Side-chain replacements in a minibinder against a cyanobacterial antitoxin

This site asks a binder to cover greasy side chains without stranding the charges beside them. The target, an antitoxin from Cyanophyceae or possibly one domain of it, displays phenylalanine, leucine, methionine and isoleucine among acidic and basic residues. Burying the first group is generally favorable, while burying the second is costly without a polar partner.

Target sequence: MNYTTEERRKLAKANFEAAFSHLEDLMDHPEKISSIPDGAIVILPTENEWVNQQNEAIGTQWSKEENRPLYRTNYQPLG

Starting binder, 73 residues: SRRARIRRARSAAREGLRRVRASYDAGDLEGAARAFDEFLDDFEPFVRAVTGRPFNKKNMRRRVSRGLRSSHQ

The predicted pose of the binder on its target:
């Protein structure tokens, strides 16, 4: 997929912030770590629905290319 | 004790994550990447102490690195 510079920035920012929030949640609730399959490609919801759509497409392609399970977290970023 | 060890590991990992966020907010993407590697070294013992399973740092590094690379590229 070809993204403009603006789109790449939006993706990177949203995904980094979602990852940051997810890691904080795992540290507060470490029992959730056991629910993530080993080697899974994790799709994190973000505040940006367009980013969420791109992450779904990217993650689905990665899962197929690497033959790894796809895991969709129900975690919600901090409001 | 195990509980005390977990608390110390969590505290070290949380401090590492704060450093990653600070570097990212400052626009220092290379510094953020280095800080993230350090964070994973603290996060892995925490995960192992809690779950008894090894933590796959390569997966977490790849996910965050892709985000940073997209911003960088």
């Amino acid at each position: 997929m070809n993204y403009t510079t603006e789109e790449r920035r939006k993706l990177a920012k949203a995904n980094f912030e979602a990852a940051f929030s997810h890691l904080e949640d795992l540290m507060d609730h470490p029992e959730k770590i056991s629910s993530i399959p080993d080697g899974a490609i994790v799709i994190l919801p973000t505040e940006n629905e367009w980013v969420n759509q791109q992450n779904e497409a990217i993650g689905t392609q990665w899962s197929k290319e690497e033959n790894r399970p796809l895991y969709r977290t129900n975690y919600q970023p901090l409001g | 004790s195990r509980r005390a060890r977990i608390r110390r590991a969590r505290s070290a990992a949380r401090e590492g994550l704060r450093r990653v966020r600070a570097s990212y907010d400052a626009g220092d993407l290379e510094g953020a990447a280095r800080a993230f590697d350090e964070f994973l070294d603290d996060f892995e013992p925490f995960v192992r102490a809690v779950t008894g399973r090894p933590f796959n740092k390569k997966n977490m590094r790849r996910r965050v690195s892709r985000g940073l690379r997209s911003s960088h590229q």

All structures and outcomes here are computed, with a prediction standing in for experiment. Each mutant is built from, and compared with, the best design so far, called the current lead.

The first mutant is Ala13Val, in the binder's first helix, where alanine grazes target Met27. Predicted binding is weaker. The model finds no reliable placement for the complex, so the cause is uncertain, though a branched side chain may fit poorly here.

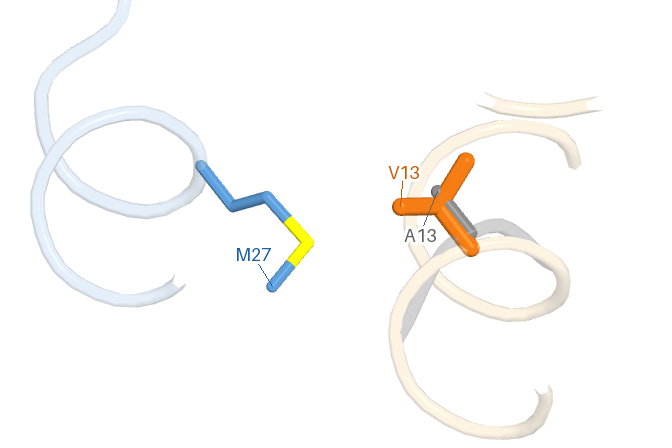
Ala13Val near target Met27, with the old side chain in gray, the new one in orange and target residues in blue. Each close-up shows one of several predicted models, with close polar atoms joined by dashes; the description keeps to bonds found in a majority of the models.

Phe46Asn replaces a ring in the second helix that rests on target Met27 and Pro30. This mutant is a far poorer predicted binder. Its placement is uncertain, but a small polar amide is probably a bad substitute for a broad nonpolar face.

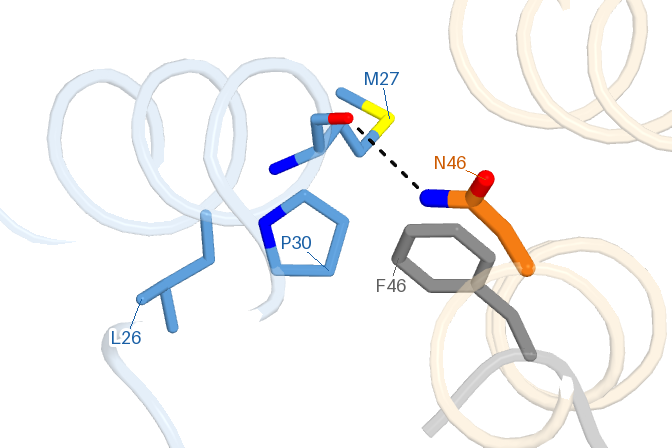
Phe46Asn with target Leu26, Met27 and Pro30.

Tyr24Gly removes a first-helix side chain that lies against target Lys13 and Phe16. Predicted binding is reduced, and no dependable arrangement emerges. Glycine offers no side-chain packing and tends to loosen helices, and either effect could contribute.

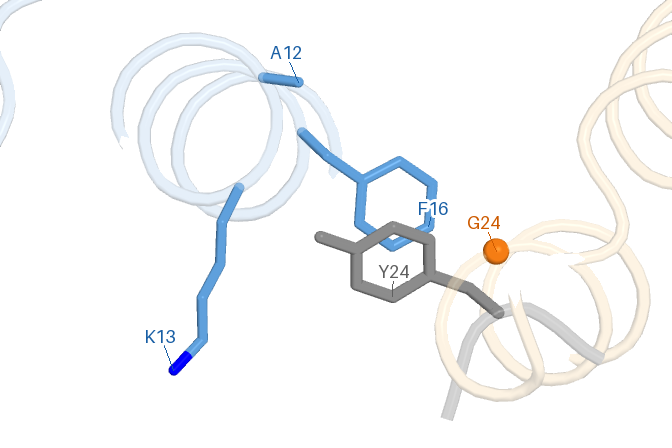
Tyr24Gly with target Ala12, Lys13 and Phe16.

The next mutant combines Ala13Leu, Tyr24Phe and Arg53Ala. In the current lead, Ala13 brushes target Met27, Tyr24 meets target Lys13 and Phe16, and the loop residue Arg53 forms a salt bridge with target Asp38. Predicted binding is weaker. With no trustworthy structure, the added bulk, missing hydroxyl and lost charge cannot be weighed separately.

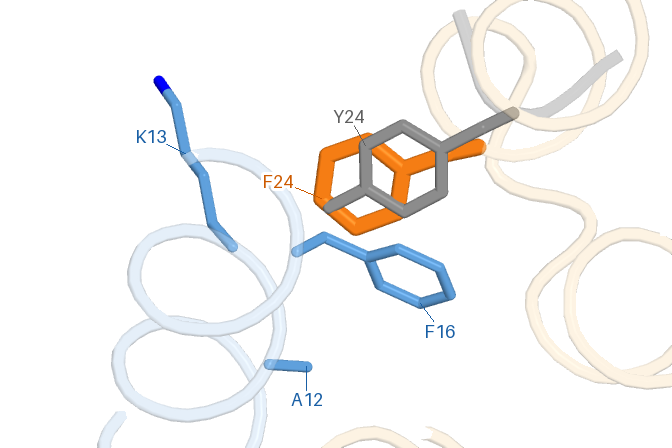
Tyr24Phe with target Ala12, Lys13 and Phe16.

Tyr24Asp, Phe46Arg and Arg66Ile come together. Tyr24 covers target Lys13 and Phe16, Phe46 covers target Met27 and Pro30, and Arg66, in the third helix, has no lasting partner. The result is a poorer predicted binder that cannot be placed confidently. Exchanging interface rings for charges is a plausible cause, although no replacement is isolated.

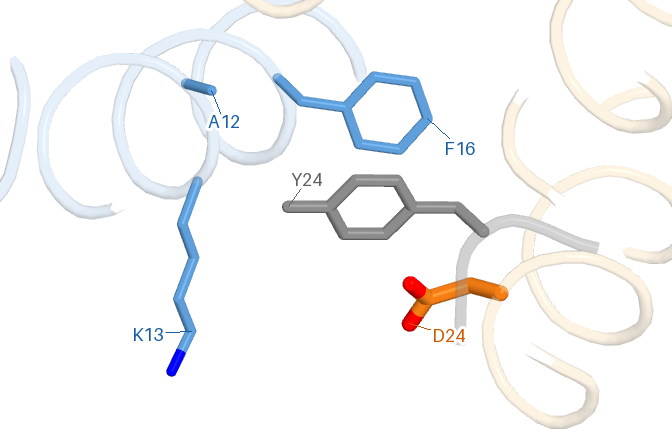
Tyr24Asp, laid onto the earlier design's pose, with target Ala12, Lys13 and Phe16.

Another mutant carries Leu17Asn, Phe39Ile and Arg62Ala. Leu17 nestles among target Phe20, Leu23, Glu24 and Met27, Phe39 touches target Leu23, and Arg62 pairs with target Glu66 while lying near the like-charged target Arg68. Predicted binding is reduced, and the structure is unreliable. Lost packing, the lost salt bridge or both may be responsible.

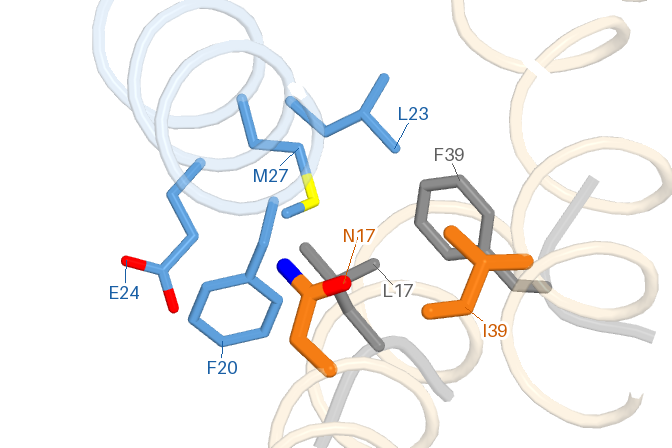
Leu17Asn and Phe39Ile with target Phe20, Leu23, Glu24 and Met27.

Phe39Tyr adds a hydroxyl to the second-helix ring beside target Leu23. Predicted binding is weaker. Tyrosine keeps that contact, while binder Tyr24 gains a hydrogen bond to target Glu17 and binder Phe43 reaches target Leu26. However, binder Arg10 loses its packing and backbone hydrogen bond with target Met27. The hydroxyl may sit awkwardly in these nonpolar surroundings and disturb the fit.

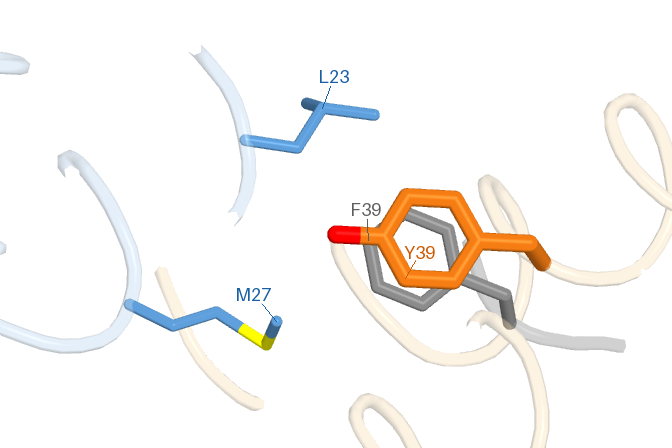
Phe39Tyr with target Leu23 and Met27.

Arg14Lys alters a first-helix residue that forms salt bridges with target Glu24 and Asp28 and leans on target Met27. Predicted binding is essentially unchanged, and the current lead stays. Lysine retains the Asp28 and Met27 contacts, while the Glu24 bridge and the hydrogen bond from binder Arg10 disappear. A long, positive side chain seems sufficient.

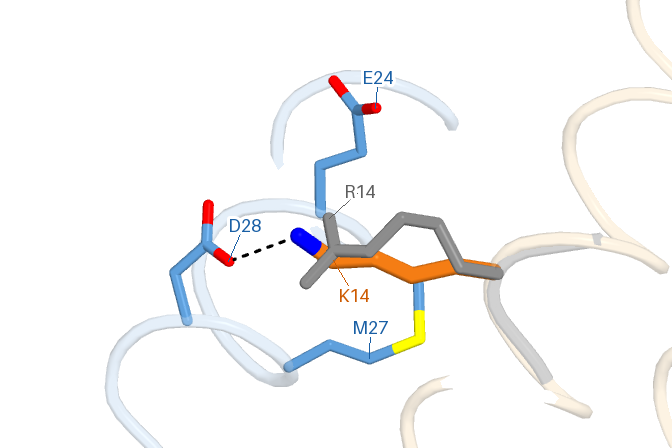
Arg14Lys with target Glu24, Met27 and Asp28.

Phe46Ala cuts the ring on target Met27 and Pro30 back to a methyl group. Predicted binding is much weaker, with no credible arrangement of the chains. Since alanine is nonpolar and suits helices, the likely problem is the missing bulk.

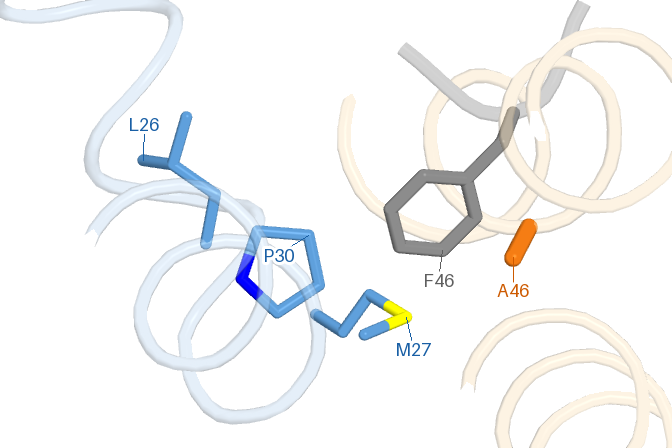
Phe46Ala with target Leu26, Met27 and Pro30.

Phe46Leu offers the same target pair, Met27 and Pro30, an aliphatic side chain. Predicted binding is reduced, though less than with alanine or asparagine. Leucine reaches Met27 but not Pro30; binder Arg10 also stops packing against Met27, and binder Arg53 loses its bridge to target Asp38. The series suggests that this patch rewards broad hydrophobic coverage, which leucine only partly supplies.

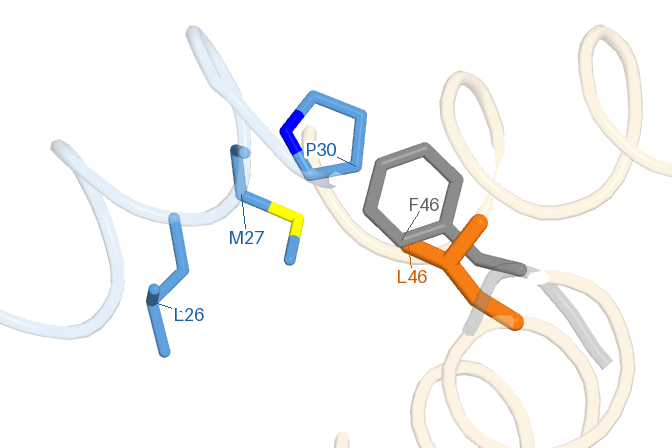
Phe46Leu with target Leu26, Met27 and Pro30.

Arg10Phe, Tyr24Ile and Arg53Glu make up the next mutant. Arg10 lies on target Met27 and hydrogen-bonds to its backbone, Tyr24 contacts target Lys13 and Phe16, and Arg53 pairs with target Asp38. Predicted binding is far weaker, and the placement is doubtful. Phenylalanine cannot make that hydrogen bond, isoleucine lacks a ring, and glutamate could repel Asp38, but their shares are unknown.

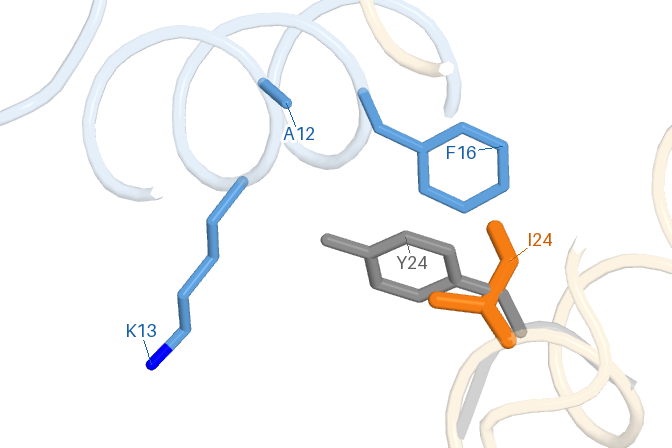
Tyr24Ile, laid onto the earlier design's pose, with target Ala12, Lys13 and Phe16.

Ser70Asp changes a third-helix residue that only skims target Arg8. Predicted binding is improved, and this mutant becomes the current lead. Aspartate still touches Arg8 only lightly, while binder Phe43 gains target Leu26 and binder Arg53 hydrogen-bonds to the backbone of target Ile36. A negative charge may suit this basic stretch of the target, although no salt bridge appears.

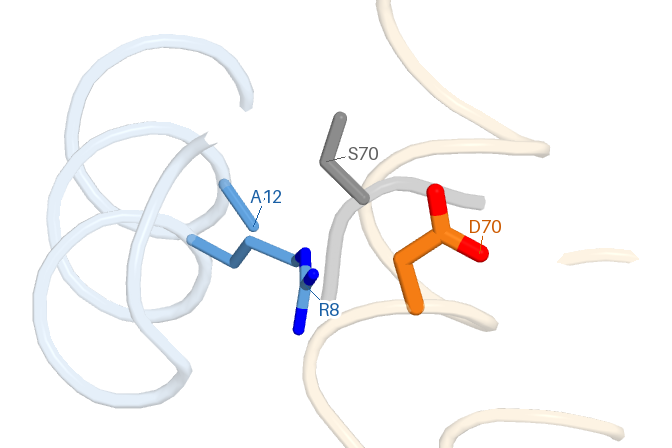
Ser70Asp with target Arg8 and Ala12.

Thr51Ile enlarges a second-helix residue resting on target Ile33. The mutant is a poorer predicted binder. Isoleucine keeps that contact, but binder Arg21, Phe36 and Phe43 lose their interactions with target Glu17, Leu23 and Leu26, respectively. Extra bulk here may nudge the rest of the binder out of position.

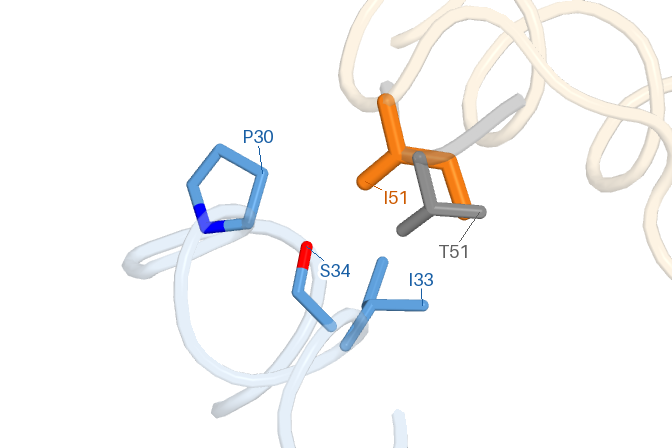
Thr51Ile with target Pro30, Ile33 and Ser34.

Ala35Glu falls at a second-helix position with no persistent target contact. Predicted binding is stronger, and the replacement joins Asp70 in the current lead. Glutamate finds no target partner either, and binder Leu17 loses touch with target Leu23, so the contacts do not explain the gain. An effect on the arginine-rich binder's own stability is conceivable.

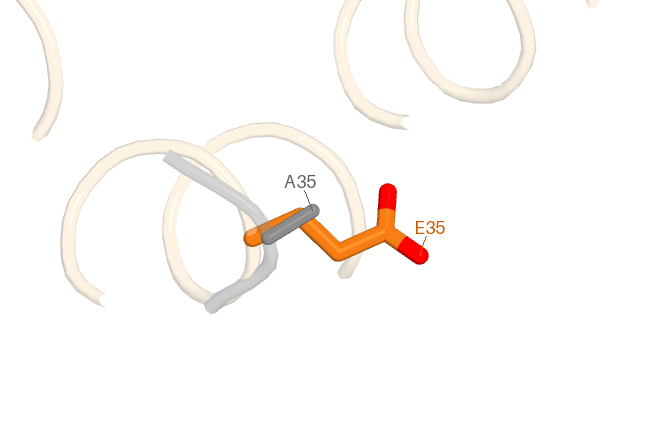
Ala35Glu, with no target residue close enough to be drawn.

Arg14Asn shortens and neutralizes a residue that now lies along target Met27 and pairs with target Asp28. Predicted binding is greatly reduced. Asparagine hardly reaches Met27 and makes no salt bridge. Other contacts rearrange, with binder Ala13 settling against Met27 and binder Phe46 leaving target Ile33. Given that lysine is tolerated, length and positive charge appear to be what this position needs.

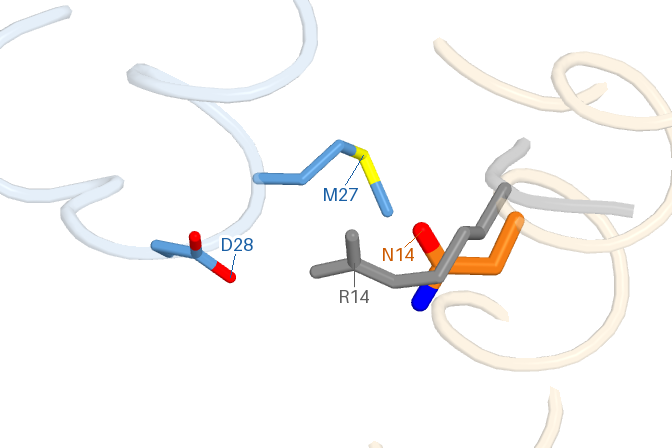
Arg14Asn with target Met27 and Asp28.

Tyr24Glu puts an acid in place of the ring lying on target Phe16. This is a much poorer predicted binder. Glutamate still touches Phe16 but sits near target Glu17, and the binder shifts, pulling its Phe46 away from target Pro30 and Ile33. Charge repulsion probably adds to the cost of losing the ring.

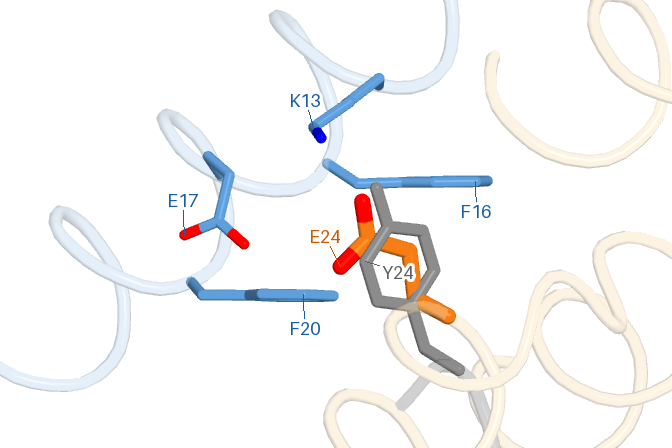
Tyr24Glu with target Lys13, Phe16, Glu17 and Phe20.

Arg21Lys, Asn59Gln and His72Asn are tried together. In the first helix, Arg21 pairs with target Glu17 and rests on target Phe20; in the third, Asn59 touches target Ile41 and His72 has no steady partner. Predicted binding is stronger, and all three enter the current lead. Lys21 gives up the salt bridge but lies across target Phe16 and Phe20. Gln59 packs against target Ile41 and Trp62 and hydrogen-bonds to the backbone of target Val42, while Asn72 stays unengaged. Binder Tyr24 also gains a hydrogen bond to Glu17, and binder Met60 meets target Leu23. Glutamine's longer reach may help, but credit belongs to the set.

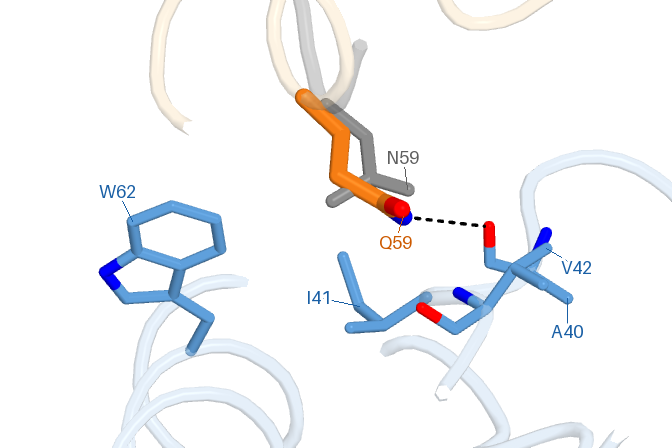
Asn59Gln with target Ala40, Ile41, Val42 and Trp62.

The following mutant has Tyr24Phe, Arg63Asn and Gly67Ala. Tyr24 rests on target Phe16 and hydrogen-bonds to target Glu17. In the third helix, Arg63 grazes target Asn15, Ile43, Asn55 and Trp62, and Gly67 grazes target Ala12. Predicted binding is much weaker. Phe24 packs against target Lys13, Phe16 and Phe20 but cannot make the hydrogen bond, Asn63 brushes target Trp62 and Arg68, and Ala67 still only skims Ala12. Binder Arg10, Lys21 and Phe43 lose interactions too. The hydroxyl may matter, but Tyr24Phe is never tested alone.

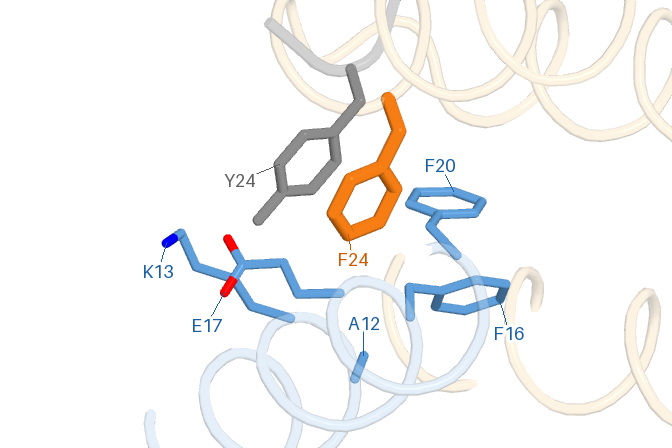
Tyr24Phe with target Ala12, Lys13, Phe16, Glu17 and Phe20.

Asn56Asp charges a loop residue that lightly touches target Gly39, Ala40, Ile41 and Arg68. Predicted binding is about the same, so the replacement is not kept. Aspartate does form a salt bridge with Arg68, but its benefit may be offset by the cost of stripping water from both charges.

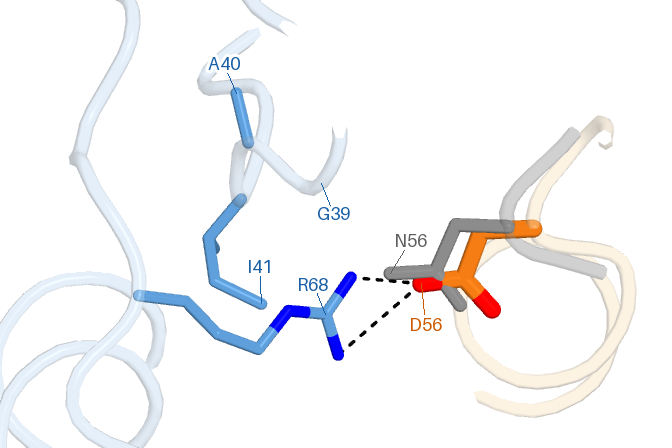
Asn56Asp with target Gly39, Ala40, Ile41 and Arg68.

The best design overall carries Arg21Lys, Ala35Glu, Asn59Gln, Ser70Asp and His72Asn. Its interface is modelled with confidence, and its predicted binding is far stronger than that of the starting design.

Final sequence: SRRARIRRARSAAREGLRRVKASYDAGDLEGAAREFDEFLDDFEPFVRAVTGRPFNKKQMRRRVSRGLRDSNQ

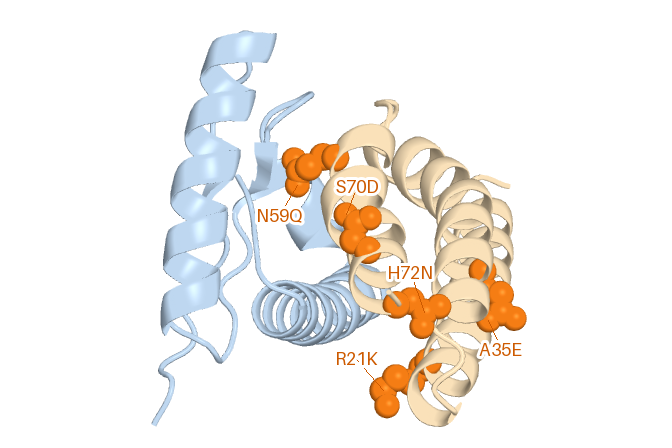
The whole final complex, with the target in pale blue, the binder in pale orange and the side chains that differ from the start as orange spheres.

For this target, the predictions favor broad nonpolar cover of Phe16, Phe20, Leu23, Met27, Pro30 and Ile33. On the binder, position 46 does best with phenylalanine, spanning target Met27, Pro30 and Ile33. Position 24 favors tyrosine, which can both cover target Phe16 and hydrogen-bond to target Glu17. Position 14 needs a long, positive side chain to reach across target Met27 to Asp28. Binder Leu17, Phe39 and Phe43 fill out the hydrophobic surface, while Arg10, Arg53 and Gln59 bond to the target's backbone, though not all of these roles are tested singly. Acids are favored at binder positions 35 and 70, for reasons the contacts leave open.

The predictions argue against small or polar residues at binder position 46, glycine or an acid at 24, a short neutral residue at 14, a hydroxyl on the ring at 39, and added bulk at 13 or 51. They also caution against assuming that one more salt bridge at the edge of the site will make a better binder.